Q: The target is a DUF960 domain-containing protein from Listeriaceae: MAKSKLFCHGKRRESHKMPPKYRTRAIDAEIPFEIQDILWQLFTILKQSQKPIDYLHVFELSIEPETQRQTIYHRQEVPAYKKTVHATLTTTKPIHHTIWIIEEADYLMMLFPSDY

The starting design is an antibody Fv: VH: EVKLVESGGGLVKPGGSLKLSCAASGFSIIEKKLSWVRQTPEKRLEWVVSILPDGSGKYLDSVKGRFTVSRDNARNILYLQMTSLRSEDTAMYFCARKDLRITKTPSIDYVWGAGTSVTVSS VL: DVLMTQTPLSLPVSLGDQASISCRSSQTVVSYFGYNYLDWFLQKPGQSPKLLIYKASNRASGVPDRFSGSGSGTDFTLKISRVEAEDLGVYYCFQGLTAPYTFGGGTKLEIK

Predicted complex (target, then binder):
Amino acid sequence: MAKSKLFCHGKRRESHKMPPKYRTRAIDAEIPFEIQDILWQLFTILKQSQKPIDYLHVFELSIEPETQRQTIYHRQEVPAYKKTVHATLTTTKPIHHTIWIIEEADYLMMLFPSDY
Amino acid sequence: EVKLVESGGGLVKPGGSLKLSCAASGFSIIEKKLSWVRQTPEKRLEWVVSILPDGSGKYLDSVKGRFTVSRDNARNILYLQMTSLRSEDTAMYFCARKDLRITKTPSIDYVWGAGTSVTVSS
Amino acid sequence: DVLMTQTPLSLPVSLGDQASISCRSSQTVVSYFGYNYLDWFLQKPGQSPKLLIYKASNRASGVPDRFSGSGSGTDFTLKISRVEAEDLGVYYCFQGLTAPYTFGGGTKLEIK
Repeated sequence: MAKSKLFCHGKRRESHKMPPKYRTRAIDAEIPFEIQDILWQLFTILKQSQKPIDYLHVFELSIEPETQRQTIYHRQEVPAYKKTVHATLTTTKPIHHTIWIIEEADYLMMLFPSDY
Repeated sequence: EVKLVESGGGLVKPGGSLKLSCAASGFSIIEKKLSWVRQTPEKRLEWVVSILPDGSGKYLDSVKGRFTVSRDNARNILYLQMTSLRSEDTAMYFCARKDLRITKTPSIDYVWGAGTSVTVSS
Repeated sequence: DVLMTQTPLSLPVSLGDQASISCRSSQTVVSYFGYNYLDWFLQKPGQSPKLLIYKASNRASGVPDRFSGSGSGTDFTLKISRVEAEDLGVYYCFQGLTAPYTFGGGTKLEIK
């Protein structure tokens, strides 16, 4: 039954489990878990909607002036994708930051550009 | 400029030990994946080990238990401690890192050092 | 372990010829995210390897457009549309998906 998810006739086959997710100490110290979780959800939504996805995902976090909601602009270069989400945070205040998720075969990493 | 410089190679007898260094400049090695790759006298390239962001290592099976990768974050140096050396460990040892270029059009490159030579011979 | 088989081992050419190098892996190099973790390197004598192509088909910065990579899954090809003297050396394919990561045996591109 698990075998029914493999496509024997496909030109491309997935052969690897989702890698472990890491975050830098700087992310851990500065970004509330509620916001981190939203960023991982946005990444996961894109992954489920298309393959392949880019190795670099950029999240630009800003505060909507009128509503004071967390605005998140998620983008990647190849294939091109950009989307803006407005989230109402429940346990944290909205913030300004640029945050990356990078993909390696062995791991995913959430980090600030300055961590790289 | 991102740069890697290896040192610590030399001539050693079988069963001996040697510690290689890879000094990094232009970036911090903290929480980065870095790798040791060797080239044998026959010009074969072999990946030896990668250090992962959490400090753990993934090793080539033939070096497991004999080689240990580590880093000194304060000095920005990656190490390869080699013990129980064998003649088949004779190679040029390179330090390497995948480098994500931050430009208007992000791309990938690899930064390699020039290598340090290890000869294991009686 | 993933075995990477390159053919040919030696590829003699005249300058201006098209060159084609094959790399086959013993198992898929396609990641969970859909990437082909297949890179091509060129090593000139006395130098460290240099990246030409990453993720099967993407040229690294500064690599001329006469280099192209293609393929998916287990079968990959590097092509040089018009060989120049600076292209001579040894070409290696590399899978970076499954540890231990592995290189092909190399293809020496040399003058006929």

How does it sit?

A: The structures are modeled and the outcomes computed, so read every effect on binding as a prediction. H: and L: mark the antibody's heavy and light chains, unprefixed residues are the target's, and numbering is sequential along each chain.

CDR-L1 sets L:Phe33 among Phe43, Ile53 and Leu108. CDR-H3 lies across Tyr55, Trp100 and Tyr116, while H:Glu31 in CDR-H1 meets Thr24 and Arg25. Heavy-chain lysines pair with Glu104 and Asp106.

Q: What does the replacement L:p.Tyr32Met do?

A: Predicted affinity is about unchanged, so the starting design remains the current lead. Methionine keeps the tyrosine's contacts with Lys17 and Met18, trades Lys47 for His16 and Pro19, and shifts a backbone hydrogen bond from Lys47 to Lys51. The gains and losses may cancel.

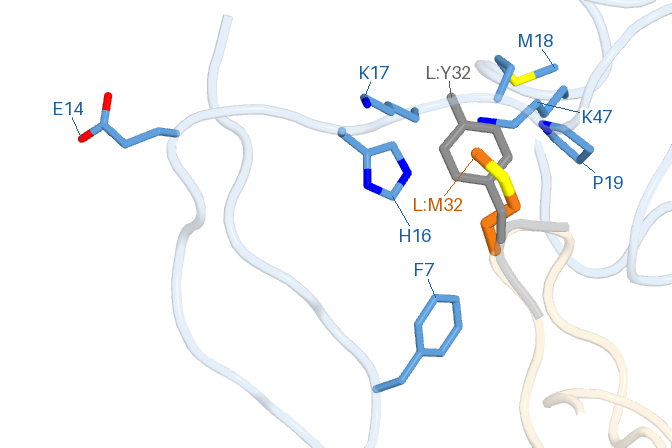
L:p.Tyr32Met is shown with the old side chain gray, the new one orange, and target residues including Lys17, Met18 and Lys47 blue. Throughout, dashed lines are the polar contacts of just the one model drawn; a bond that most other predictions lack is treated as absent in the text.

Q: And L:p.Tyr35Asn, in the same loop?

A: It is computed to be favorable and becomes the current lead. Tyrosine rests against Pro52, Ile53 and Asp54, hydrogen-bonding to the backbone of the latter two. Of these contacts, asparagine keeps only the bond to Ile53. A small amide may satisfy that backbone without having to fit a bulky ring.

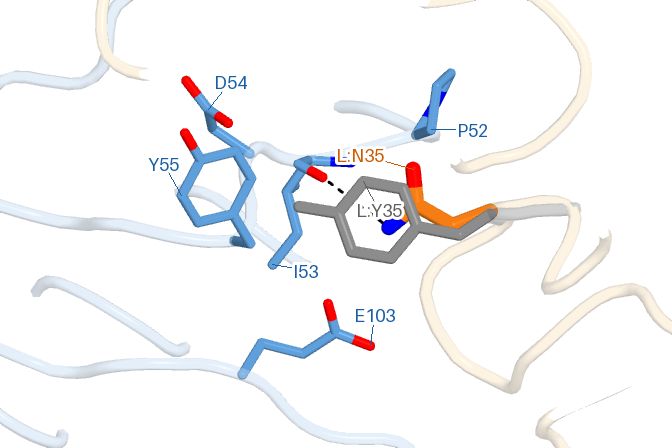
L:p.Tyr35Asn appears beside Pro52, Ile53 and Asp54.

Q: What about combining L:p.Tyr32Arg, L:p.Phe33Asp, L:p.Gly34Tyr and L:p.Tyr101Arg?

A: Predicted affinity decreases, and the set is dropped. L:Arg32 shifts toward Ser15, L:Tyr34 reaches Gln50, and L:Arg101 in CDR-L3 turns a hydrogen bond with Asp106 into a salt bridge. L:Asp33 pairs with Lys47 but loses Phe43, Leu108 and the backbone bond to Ile53. Placing an acid in this hydrophobic patch, close to Glu103, is a plausible cost, though the trial does not isolate it.

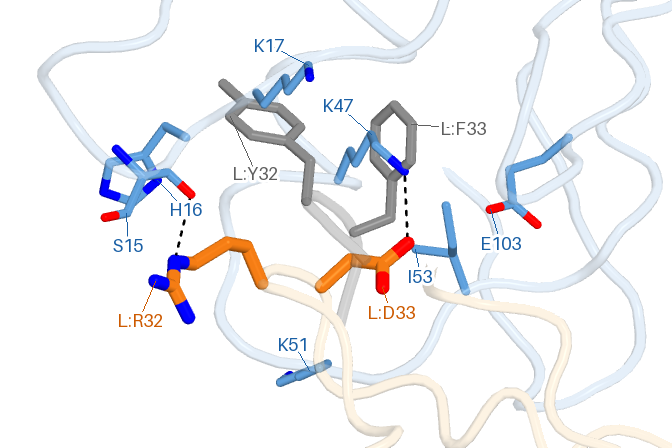
L:p.Phe33Asp and L:p.Tyr32Arg are drawn with Ser15, Lys47, Ile53 and Glu103.

Q: How do H:p.Ile30Arg, H:p.Leu100Asn, L:p.Leu97Gln and L:p.Tyr101Phe fare?

A: This design is less likely to bind, by the model, so the current lead stays. In CDR-H3, H:Asn100 exchanges leucine's packing against Tyr55 and Ile102 for hydrogen bonds to Glu104 and Tyr116. H:Arg30 brings positive charge near Arg25, L:Phe101 lacks the hydroxyl that bonds to Asp106, and L:Gln97 stays peripheral. Several of these changes could contribute.

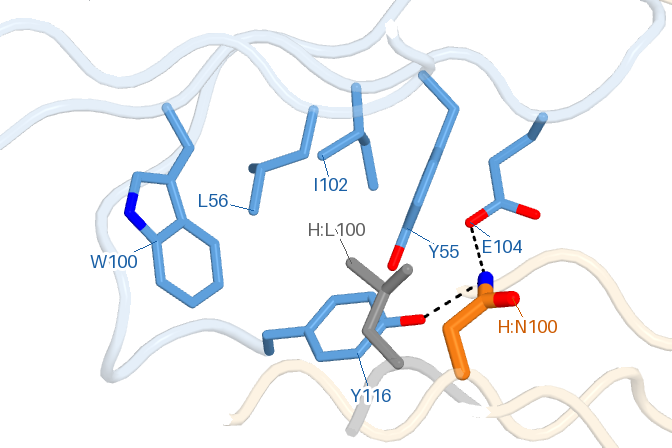
H:p.Leu100Asn is shown among Tyr55, Ile102, Glu104 and Tyr116.

Q: What happens with H:p.Ile29Leu, H:p.Lys33Arg, H:p.Asp99Arg and H:p.Ser107Arg?

A: Predicted affinity increases, and all four enter the current lead. Where serine offers a backbone bond to Tyr55, H:Arg107 in CDR-H3 lies against that residue and forms salt bridges with Asp54 and Glu77. H:Arg33 keeps the Asp106 bridge but leaves Tyr107, H:Arg99 only grazes Tyr116, and H:Leu29 makes no lasting contact. Better charge matching with this acidic surface may explain the gain, but the credit belongs to the group.

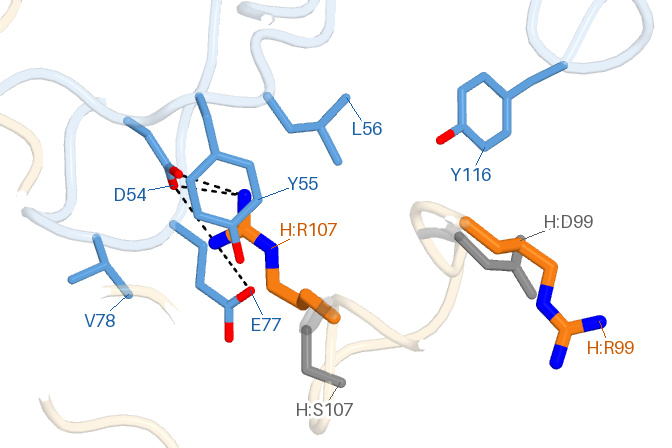
H:p.Ser107Arg and H:p.Asp99Arg appear with Asp54, Tyr55, Glu77 and Tyr116.

Q: And H:p.Ile108Phe with L:p.Ser31Thr?

A: The pair is computed to be unfavorable and is not kept. H:Phe108 adds Tyr116 to isoleucine's contact with Tyr55, and L:Thr31 preserves serine's hydrogen bond to Glu103. Nearby, H:Leu100 loses Tyr55, Ile102 and its backbone bond to Tyr116. The larger ring may crowd CDR-H3, but the contacts do not settle the cause.

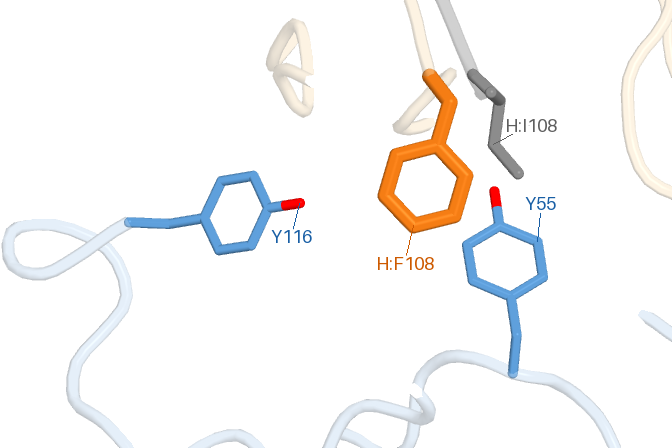
H:p.Ile108Phe is drawn beside Tyr55 and Tyr116.

Q: What comes of H:p.Glu31Arg plus H:p.Leu100His?

A: Predicted affinity decreases sharply, and both are discarded. H:Arg31 loses glutamate's hydrogen bond to the Arg25 backbone and puts like charges together. H:His100 gains a hydrogen bond to Tyr116 but gives up Ile102. Repulsion and a more polar side chain on a hydrophobic surface could both matter.

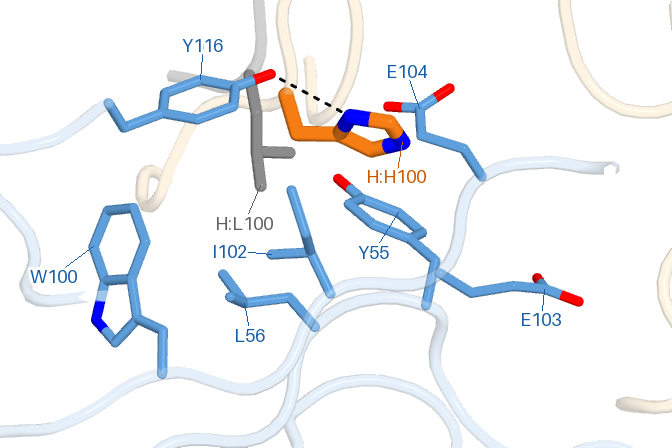
H:p.Leu100His is shown with Tyr55, Ile102 and Tyr116.

Q: How about H:p.Pro53Ile, H:p.Leu100Phe, H:p.Arg107Val and L:p.Tyr37Trp?

A: By the model, this variant is far less likely to bind, so the current lead holds. H:Val107 cannot form arginine's bridges to Asp54 and Glu77. H:Ile53 in CDR-H2 adds Tyr22, H:Phe100 adds Trp100, and L:Trp37 retains tyrosine's contacts around Glu103. The extra packing apparently fails to offset lost charge pairing or poorly fitting bulk, though no single replacement can be blamed.

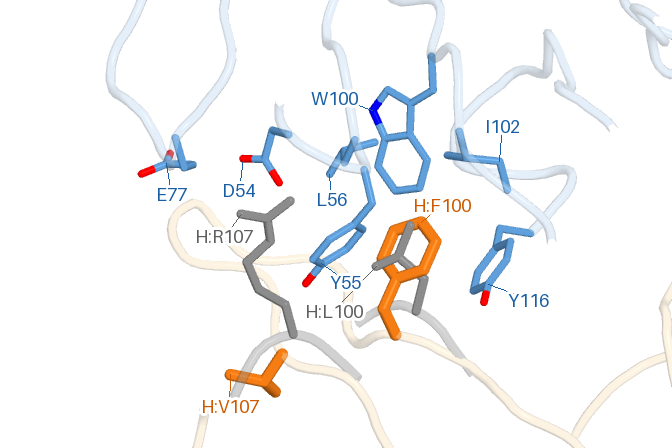
H:p.Leu100Phe and H:p.Arg107Val appear with Asp54, Glu77, Trp100 and Tyr116.

Q: What does H:p.Arg33Lys do alongside L:p.Val30Ile?

A: The pair is computed to be roughly neutral and is not carried forward. H:Lys33 keeps the Asp106 bridge and regains Tyr107, while L:Ile30 loses a faint touch on Ser15. Either basic side chain seems adequate opposite Asp106.

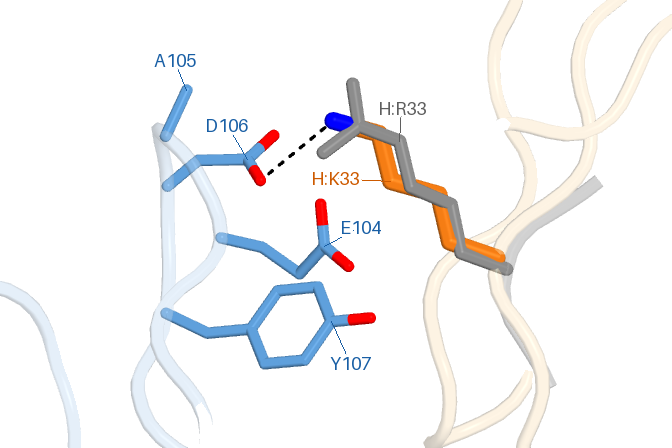
H:p.Arg33Lys is drawn near Asp106 and Tyr107.

Q: And the trial of H:p.Leu52Ile with L:p.Tyr54Lys?

A: Predicted affinity decreases, so neither is kept. H:Ile52 in CDR-H2 still brushes Tyr107 but no longer Asp106, and framework residue L:Lys54 loses a slight contact with Tyr55. H:Arg107 also parts from Asp54 and Tyr55. The effect may be indirect, as such marginal contacts at the replaced positions explain little.

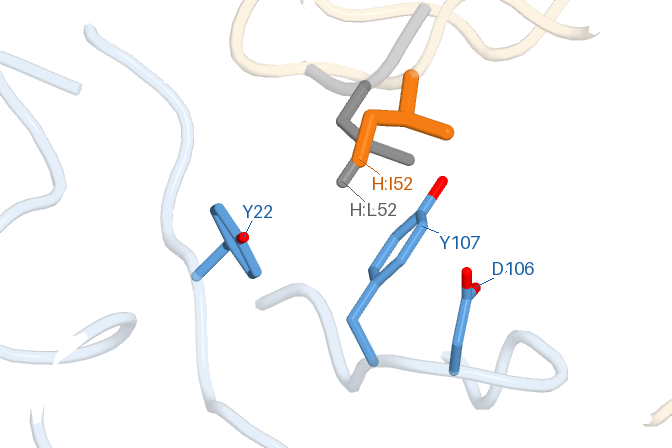
H:p.Leu52Ile is shown with Tyr22, Asp106 and Tyr107.

Q: What about H:p.Glu31Thr alone?

A: It is computed to be unfavorable, and glutamate stays. Threonine leaves Thr24 and Arg25 to bond with the Asp115 backbone, while H:Leu100 loses Tyr55, Ile102 and its backbone bond to Tyr116. Together with the arginine variant, this suggests that glutamate's reach and negative charge suit the area around Arg25.

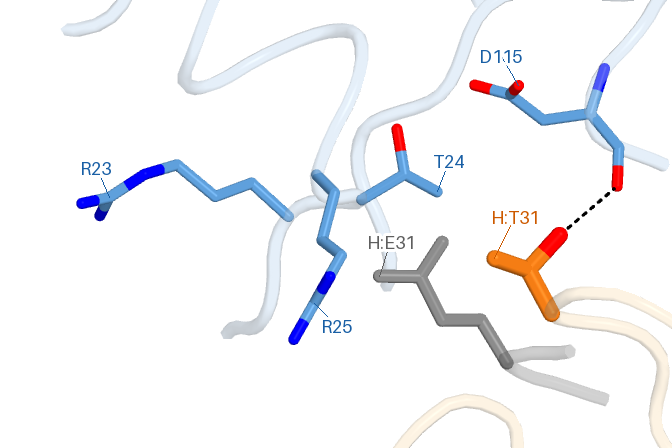
H:p.Glu31Thr appears with Thr24, Arg25 and Asp115.

Q: How does L:p.Asn35Gln compare?

A: The design is about as likely to bind, by the model, and asparagine is retained. Glutamine keeps the bond to the Ile53 backbone but lacks the one asparagine makes to Glu103 in the current lead. Either amide seems to serve. H:Arg107 again loses Asp54 and Tyr55, so that loss need not be costly.

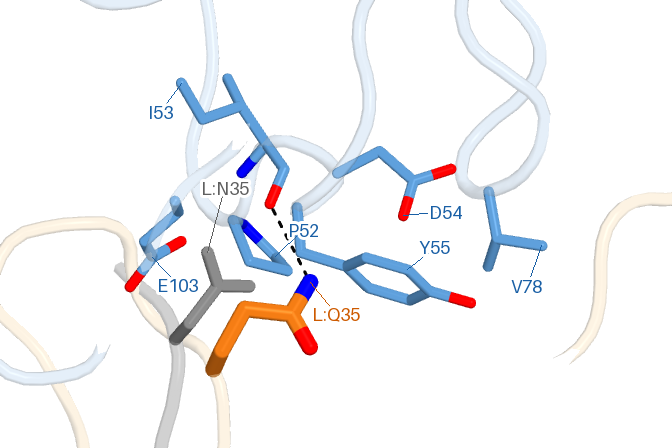
L:p.Asn35Gln is drawn near Ile53 and Glu103.

Q: And L:p.Phe33Gln?

A: Predicted affinity decreases, so phenylalanine remains. Glutamine keeps Phe43, Ile53 and Glu103 and adds a bond to the Asp54 backbone, but loses Met18, Pro19, Lys47 and Leu108. A hydrogen bond apparently cannot replace the ring's broad nonpolar contact, which also fits the aspartate variant.

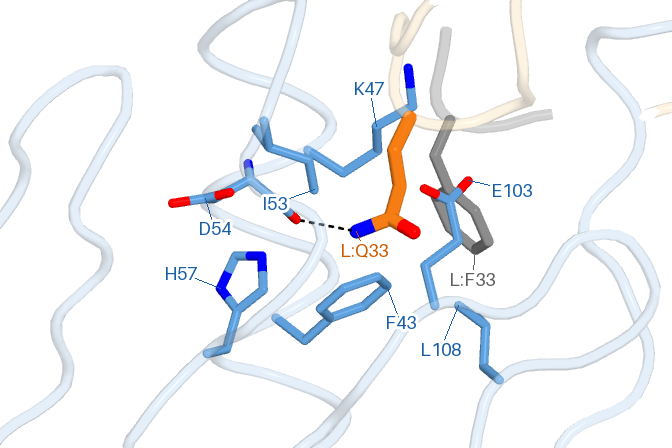
L:p.Phe33Gln is shown among Phe43, Ile53, Asp54 and Leu108.

Q: What do H:p.Arg101Gly and H:p.Ile108Leu do together?

A: They are computed to be favorable and join the current lead. H:Gly101 grazes Trp100 where arginine has no stable contact, and H:Leu108 touches Tyr55 more lightly than isoleucine. Around them, H:Lys98 gains Tyr116, H:Pro106 gains Leu56, and the H:Lys104 backbone bonds to Arg75. The pair may let CDR-H3 settle differently. H:Leu100 loses Tyr55, Ile102 and its backbone bond to Tyr116 here too, so those losses alone do not explain the earlier setbacks.

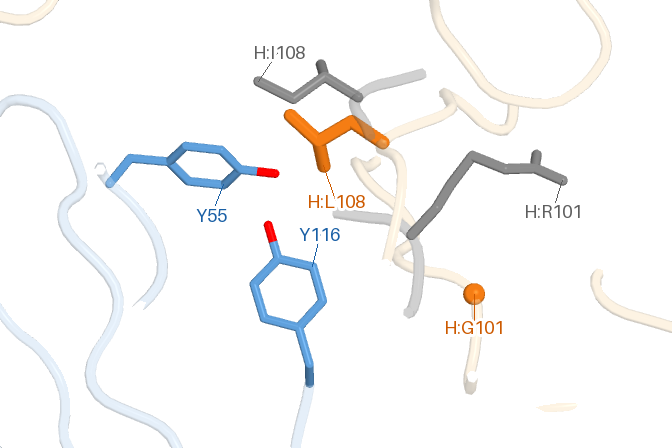
H:p.Ile108Leu and H:p.Arg101Gly appear with Tyr55 and Tyr116.

Q: Which design comes out best overall?

A: The current lead, with this sequence: VH: EVKLVESGGGLVKPGGSLKLSCAASGFSLIEKRLSWVRQTPEKRLEWVVSILPDGSGKYLDSVKGRFTVSRDNARNILYLQMTSLRSEDTAMYFCARKRLGITKTPRLDYVWGAGTSVTVSS VL: DVLMTQTPLSLPVSLGDQASISCRSSQTVVSYFGNNYLDWFLQKPGQSPKLLIYKASNRASGVPDRFSGSGSGTDFTLKISRVEAEDLGVYYCFQGLTAPYTFGGGTKLEIK

It carries L:p.Tyr35Asn, H:p.Ile29Leu, H:p.Lys33Arg, H:p.Asp99Arg, H:p.Ser107Arg, H:p.Arg101Gly and H:p.Ile108Leu. Predicted affinity increases greatly over the start, and the interface is modeled with confidence.

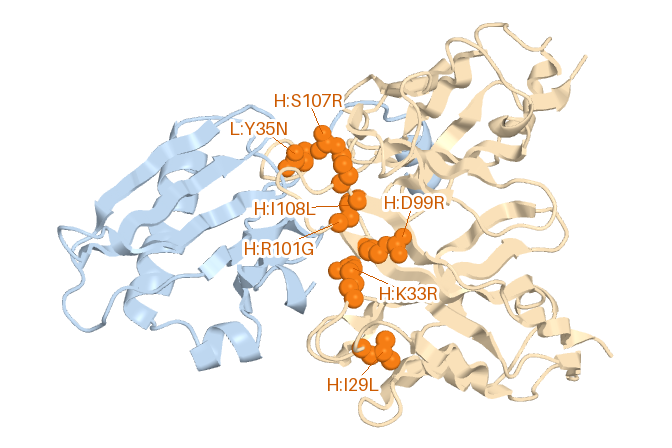
The whole complex shows the target in pale blue, the antibody in pale orange, and side chains that differ from the start as orange spheres.

Q: So what does this target want from a binder?

A: The predictions favor a hydrophobic ring at L:Phe33, against Phe43, Ile53 and Leu108, and an amide at L:Asn35 for the Ile53 backbone. They also favor the acid H:Glu31 beside Arg25. Single replacements support each of these.

Grouped replacements suggest basic side chains facing the target's acids: H:Arg107 toward Glu77, and H:Arg33 or lysine toward Asp106. H:Lys58 and H:Lys98, never varied, extend that pattern at Asp106 and Glu104. In CDR-H3, the predictions favor keeping aliphatic H:Leu100 against Trp100 and Tyr116, and pairing H:Gly101 with H:Leu108.

They argue against polar substitutes for L:Phe33 and, less directly, against positive charge near Arg25, removing the charge of H:Arg107, or swapping H:Leu100 for a polar or aromatic residue. Added bulk or extra contacts alone do not reliably raise predicted affinity.